Shaping an antibody against acylphosphatase

A lone tryptophan sits among the strands of this site on a eumetazoan acylphosphatase, a few residues before a loop bearing serine, histidine and lysine. The binder is an antibody Fv. Every structure and binding outcome here is computed, not measured.

Target sequence: MSLLDKLVRIAVSIIIIDLQYTRLTALEHSLAGWVMNTSHKTVVGQLQGKKASVRLMKKWLKETGSPKSRIDRCKFSNEKTISSLEFSTFTIRK

Starting design: VH: QVQLVQSGAEVKKPGASVKVSCKASGYTFEFYAIHWVRQAPGQRLEWMGDILPVLDKTGYNQKFKGRVTITRDTSASTAYMELSSLRSEDTAVYYCARDEPFRLVSWGQGTLVTVSS VL: DIVMTQSPLSLPVTPGEPASISCRSRQSLLDKYYGYLLAWYLQKPGQSPQLLIYKVSNRASGVPDRFSGSGSGTDFTLKISRVEAEDVGVYYCFQSFSGPQTFGGGTKLEIK

Numbering is sequential along each chain and follows no antibody scheme. Binder residues are marked heavy or light, and all others belong to the target. Each round modifies the baseline, the best design so far.

Round 1. What is the net effect on binding when the baseline receives light S96W?

Prediction: A net gain. The CDR-L3 serine has no lasting target contact, whereas tryptophan reaches S39. The larger side chain probably fills space beside the target loop, although heavy P101 loses contact with T38. The substitution carries forward.

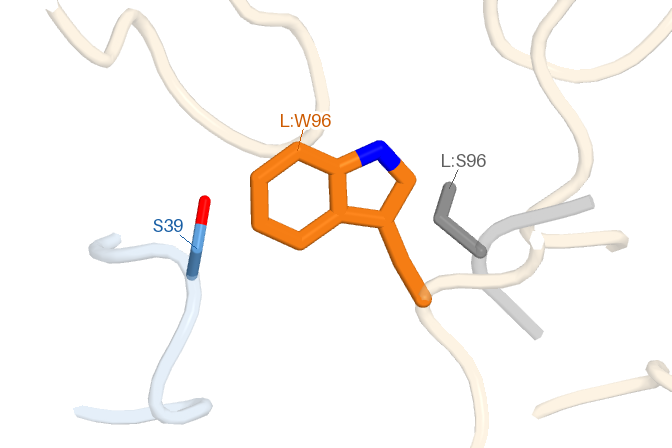
Light S96W beside target S39, with the old side chain gray, the new one orange and target residues blue. Only one of the repeated predictions is pictured each time, with dashes for its possible hydrogen bonds; the text goes by what most predictions agree on, which may be fewer bonds.

Round 2. Does heavy D99N + light Y33H leave affinity intact?

Prediction: No, affinity drops sharply. In the baseline, heavy D99 hydrogen-bonds to S39 and light Y33 rests against I15. The variant cannot be placed reliably on the target, and neither substitution can be blamed alone.

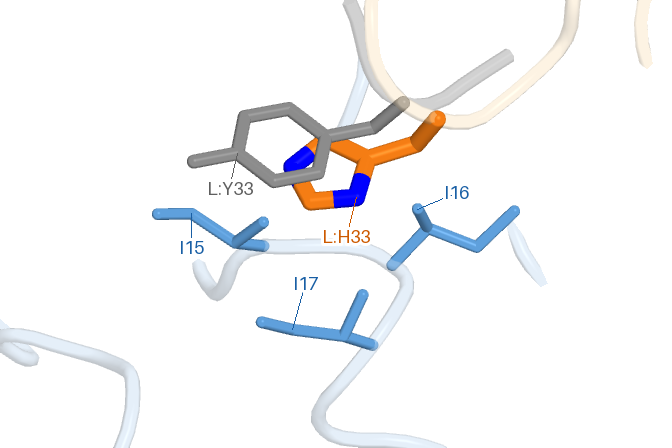
Light Y33H overlaid on the earlier pose, near target I15, I16 and I17.

Round 3. Can I order heavy F31M + heavy F102E + light Q101L without worrying about losing binding?

Prediction: No, binding likely falls steeply. Two aromatic rings disappear: heavy F31, which lies against R9, W34 and Q46, and heavy F102, against S39 and K41. Light Q101 has no regular contact to lose. No convincing complex emerges.

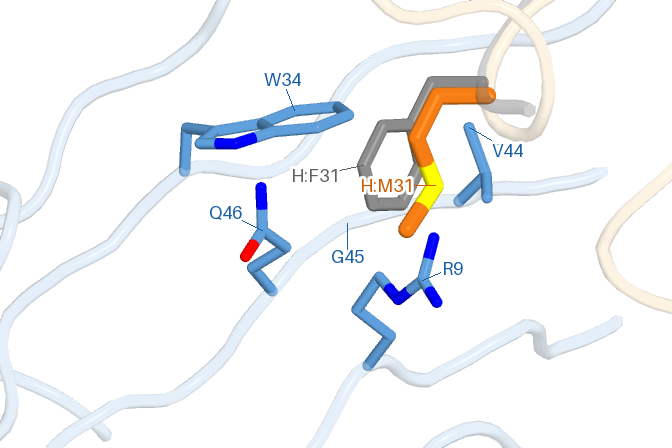
Heavy F31M overlaid on the earlier pose, near target R9, W34 and Q46.

Round 4. What is the call on heavy F102L: keep, cut, or indifferent?

Prediction: Cut; binding worsens greatly. This CDR-H3 phenylalanine contacts S39 and K41 and makes a backbone hydrogen bond to S39. Leucine is also hydrophobic yet leaves the docking uncertain, suggesting that the ring's size or flatness matters.

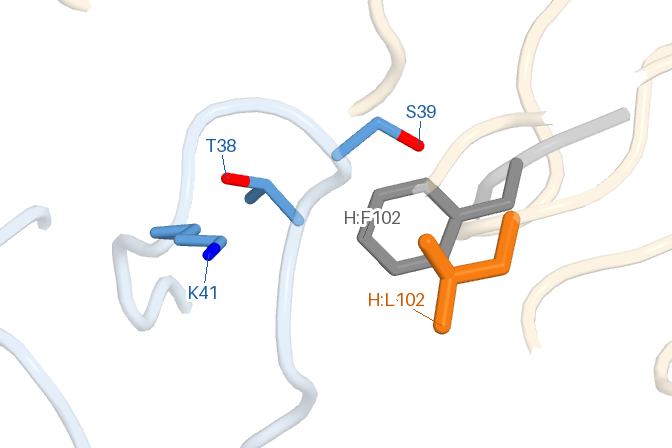
Heavy F102L beside target T38, S39 and K41.

Round 5. Is heavy F31N + light F97T worse at binding than the baseline?

Prediction: Yes, it is worse. Heavy N31 touches W34 but gives up R9 and Q46, while light T97 preserves the backbone hydrogen bond to K41. The binder shifts, and the losses include heavy E30's salt bridge with R9.

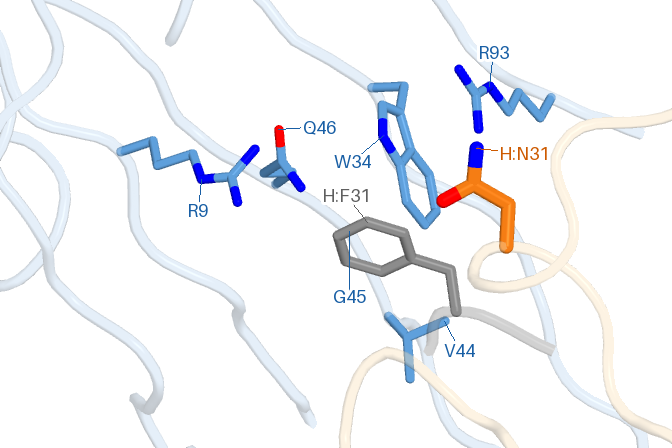
Heavy F31N among target R9, W34, Q46 and R93.

Round 6. After heavy F31R + heavy L52H + light F97H, how well does the antibody bind?

Prediction: Probably far less well than before. The baseline has heavy F31 against W34, heavy L52 grazing T38 and light F97 bonded to K41. Arginine near R9 and R93 might be repelled, but there is no dependable structure to confirm this.

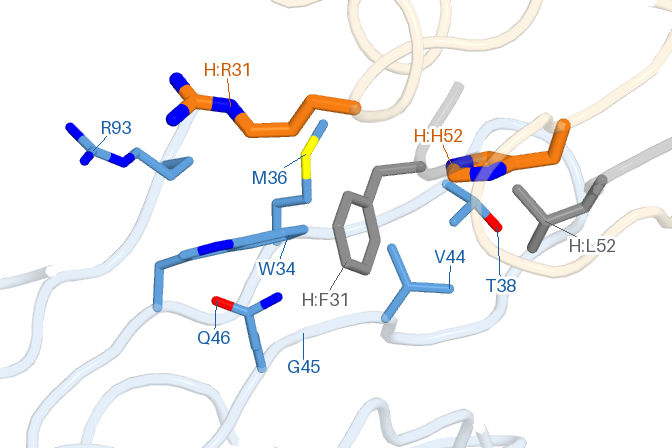
Heavy F31R + heavy L52H near target W34, M36, T38 and R93.

Round 7. What is the net effect of heavy D50Y + heavy F102R?

Prediction: A large net loss in binding. Heavy D50 hydrogen-bonds to H40, and heavy F102 contacts the residues on either side. Added bulk and a positive charge near K41 may both suit this loop poorly; the new contacts are unresolved.

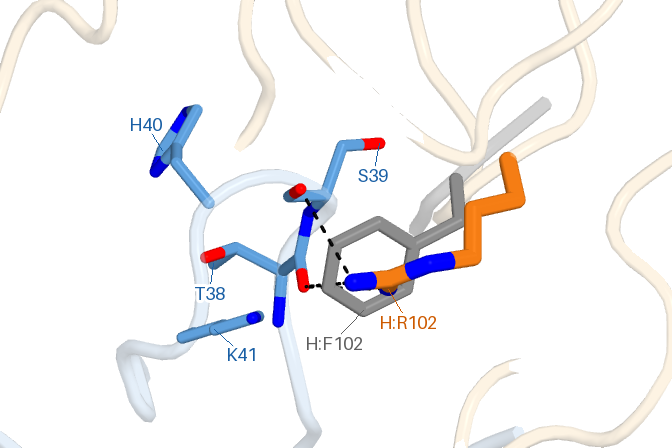
Heavy F102R beside target S39, H40 and K41.

Round 8. Does affinity survive heavy E30S + heavy L55S intact?

Prediction: No, it drops severely. Heavy E30 forms a salt bridge with R9, and heavy L55 leans on A11 and K75. Serine offers neither the charge nor the hydrophobic bulk, which may explain why no clear binding mode appears.

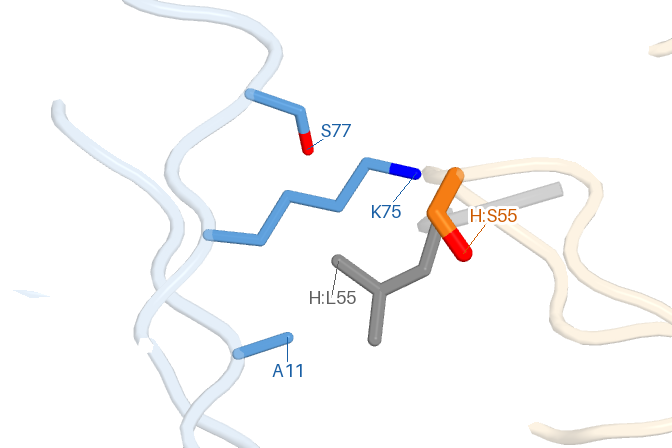
Heavy L55S overlaid on the earlier pose, near target A11, K75 and S77.

Round 9. Can I safely order heavy Y32I + heavy R103H + light Y33D?

Prediction: No, binding likely drops a long way. The original residues respectively touch M36, hydrogen-bond to the K94 backbone and touch I15. With all three replaced and the variant's placement uncertain, the cause cannot be singled out.

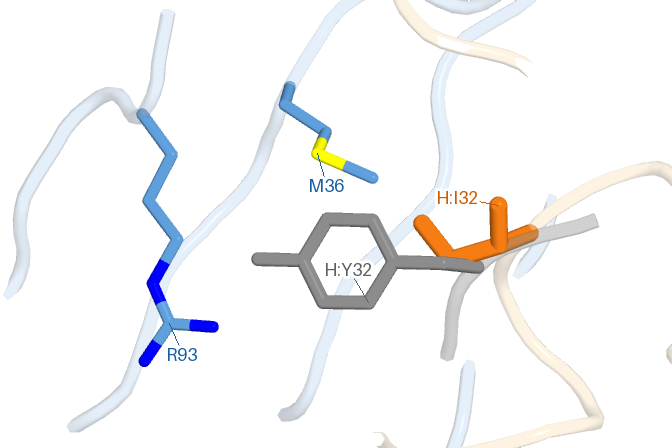
Heavy Y32I beside target M36 and R93.

Round 10. Keep, cut, or indifferent on light F97W?

Prediction: Indifferent; binding is flat. Both residues make the backbone hydrogen bond to K41, which presumably gains nothing from a larger ring. Heavy P101 regains T38, but the baseline remains the round 1 design.

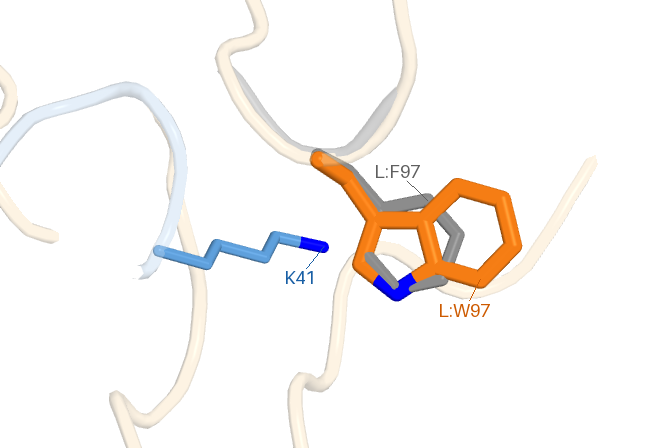
Light F97W beside target K41.

Round 11. Does heavy Y32D + light Y34H bind worse than the baseline?

Prediction: No, it binds better. Heavy position 32 trades contact with M36 for a salt bridge with K94. Light H34 still touches K41 but loses N37 and the hydrogen bond to the K41 backbone. The binder moves, bringing heavy F31 to R93 and heavy W47 to H40. Both substitutions carry forward.

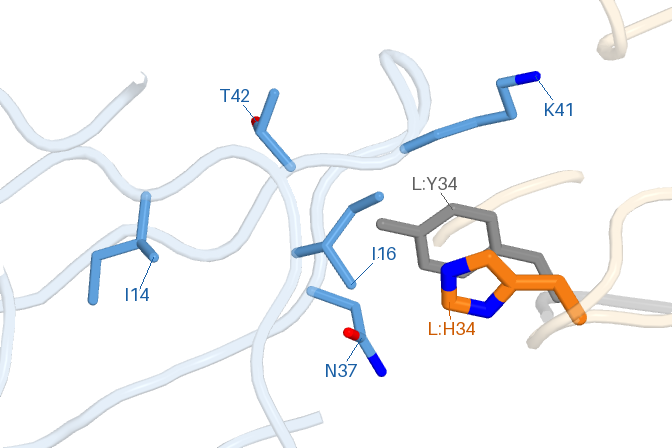
Light Y34H near target I16, N37 and K41.

Round 12. After heavy D32Y, how well does the antibody bind?

Prediction: Probably less well than before. Tyrosine recovers M36 and hydrogen-bonds to R93, but the K94 salt bridge goes and heavy W47 leaves H40. This single reversal suggests that aspartate contributes to the previous gain.

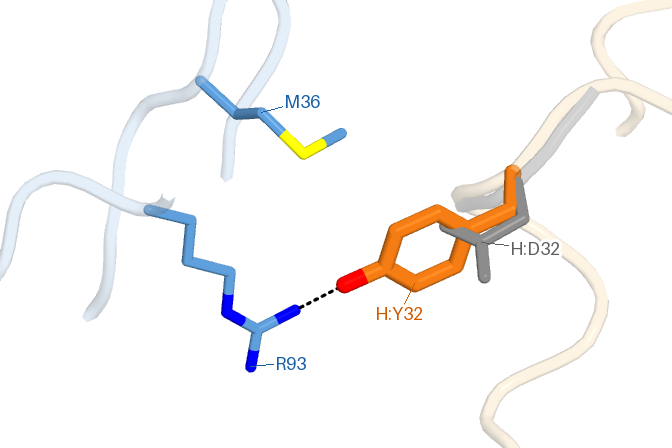
Heavy D32Y near target M36 and R93, with the old binder overlaid on the new pose.

Round 13. What is the net effect of light Y33K + light F97M + light Q101H?

Prediction: A net loss in binding. Light Y33 rests on I16, whereas lysine only brushes I17, plausibly a poorer hydrophobic match. Light M97 retains the K41 bond, and light H101 loses glutamine's faint contacts with S39 and H40. The binder also shifts, so the cause stays open.

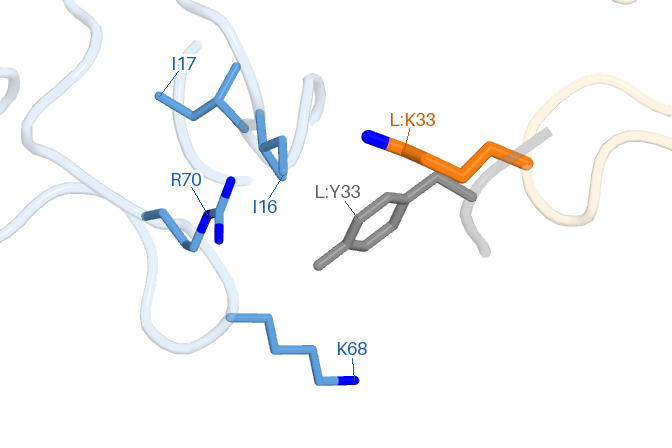
Light Y33K near target I16, I17, K68 and R70.

Round 14. Does heavy D32R leave affinity intact?

Prediction: No, affinity drops. Arginine lies against M36 but cannot replace the salt bridge with K94. As with tyrosine, reaching M36 seems insufficient compensation in this baseline.

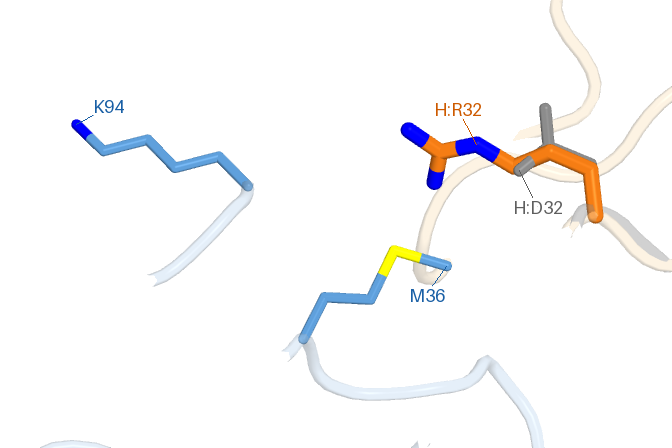
Heavy D32R near target M36 and K94, with the old binder overlaid on the new pose.

Round 15. Can I order heavy F31D + heavy D32Y + heavy G59H without risking binding?

Prediction: Yes, binding should improve. Heavy D31 stays against W34 and turns the R93 contact into a salt bridge, while heavy Y32 exchanges K94 for M36. Heavy H59 touches and hydrogen-bonds to H40, where glycine has no steady contact. As the binder resettles, heavy E30 pairs with R9 again. Together these gains may outweigh the lost K94 bridge, and all three substitutions carry forward.

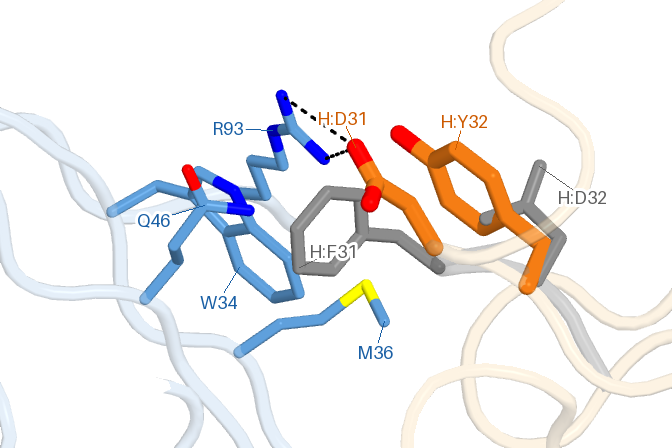
Heavy F31D + heavy D32Y near target W34, M36 and R93, with the old binder overlaid on the new pose.

Round 16. What is the call on heavy D31F + light Q101N: keep, cut, or indifferent?

Prediction: Cut; binding worsens. Phenylalanine contacts W34 and Q46 but forfeits the R93 salt bridge, and the shorter light N101 no longer skims S39 and H40. The lost charge pair is a plausible cause, though it is not isolated.

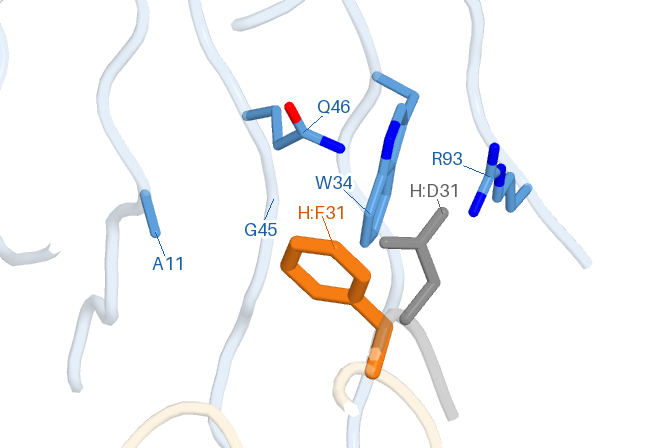
Heavy D31F among target W34, Q46 and R93.

Round 17. Is heavy V54I worse at binding than the baseline?

Prediction: No, it is better. This CDR-H2 position keeps its backbone hydrogen bond to N78 and now also reaches A11. Isoleucine's extra carbon probably fills a small hydrophobic gap. The substitution joins the baseline.

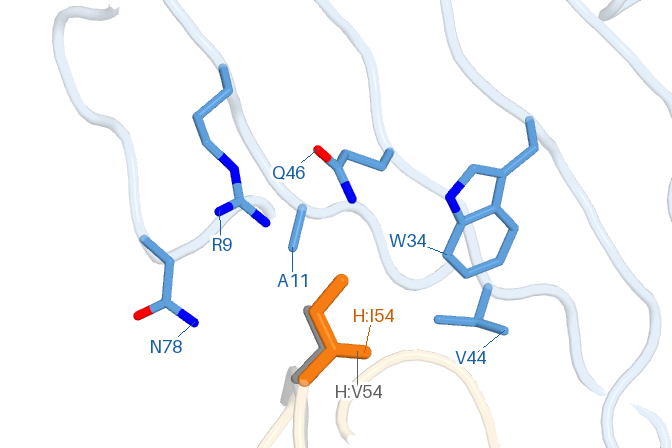
Heavy V54I near target A11, V44 and N78.

Round 18. After heavy I54T, how well does the antibody bind?

Prediction: Probably less well than before. The smaller, more polar threonine holds the N78 bond but loses A11. Heavy E30's bridge to R9 and heavy L55's contact with V44 also go. Like valine, threonine appears too short.

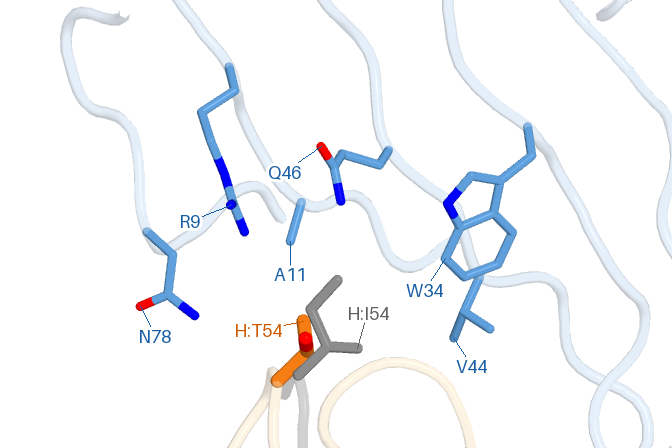
Heavy I54T near target R9, A11 and N78.

The best design is that of round 17, carrying heavy F31D + heavy V54I + heavy G59H + light Y34H + light S96W. It is predicted to bind far better than the start, with a confidently modelled interface.

Final design: VH: QVQLVQSGAEVKKPGASVKVSCKASGYTFEDYAIHWVRQAPGQRLEWMGDILPILDKTHYNQKFKGRVTITRDTSASTAYMELSSLRSEDTAVYYCARDEPFRLVSWGQGTLVTVSS VL: DIVMTQSPLSLPVTPGEPASISCRSRQSLLDKYHGYLLAWYLQKPGQSPQLLIYKVSNRASGVPDRFSGSGSGTDFTLKISRVEAEDVGVYYCFQWFSGPQTFGGGTKLEIK

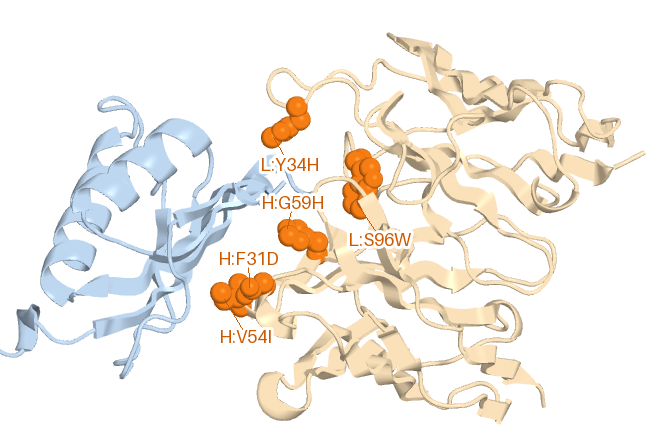
The final complex, with the target pale blue, the binder pale orange and side chains that differ from the start as orange spheres.

The predictions favor a binder that surrounds the target loop from S39 to K41. S39 takes a hydrogen bond from heavy D99 and aromatic packing from heavy F102 and light W96. H40 takes polar partners, heavy D50 and heavy H59. K41 pairs with acidic light D31 and makes a backbone bond with light position 97, where phenylalanine and tryptophan serve about equally.

Across the strands, they favor acids facing the target's arginines, heavy E30 for R9 and heavy D31 for R93, and a hydrophobic side chain at heavy position 54 long enough to reach A11. Heavy position 32 appears to depend on context: aspartate does best beside heavy F31, while the best design has tyrosine beside heavy D31.

The clearest change to avoid is replacing heavy F102, even with leucine. The predictions also disfavor shortening heavy I54 or putting arginine at heavy position 32. Variants that replace heavy D50, heavy D99 or light Y33 fare poorly too, though always alongside other substitutions.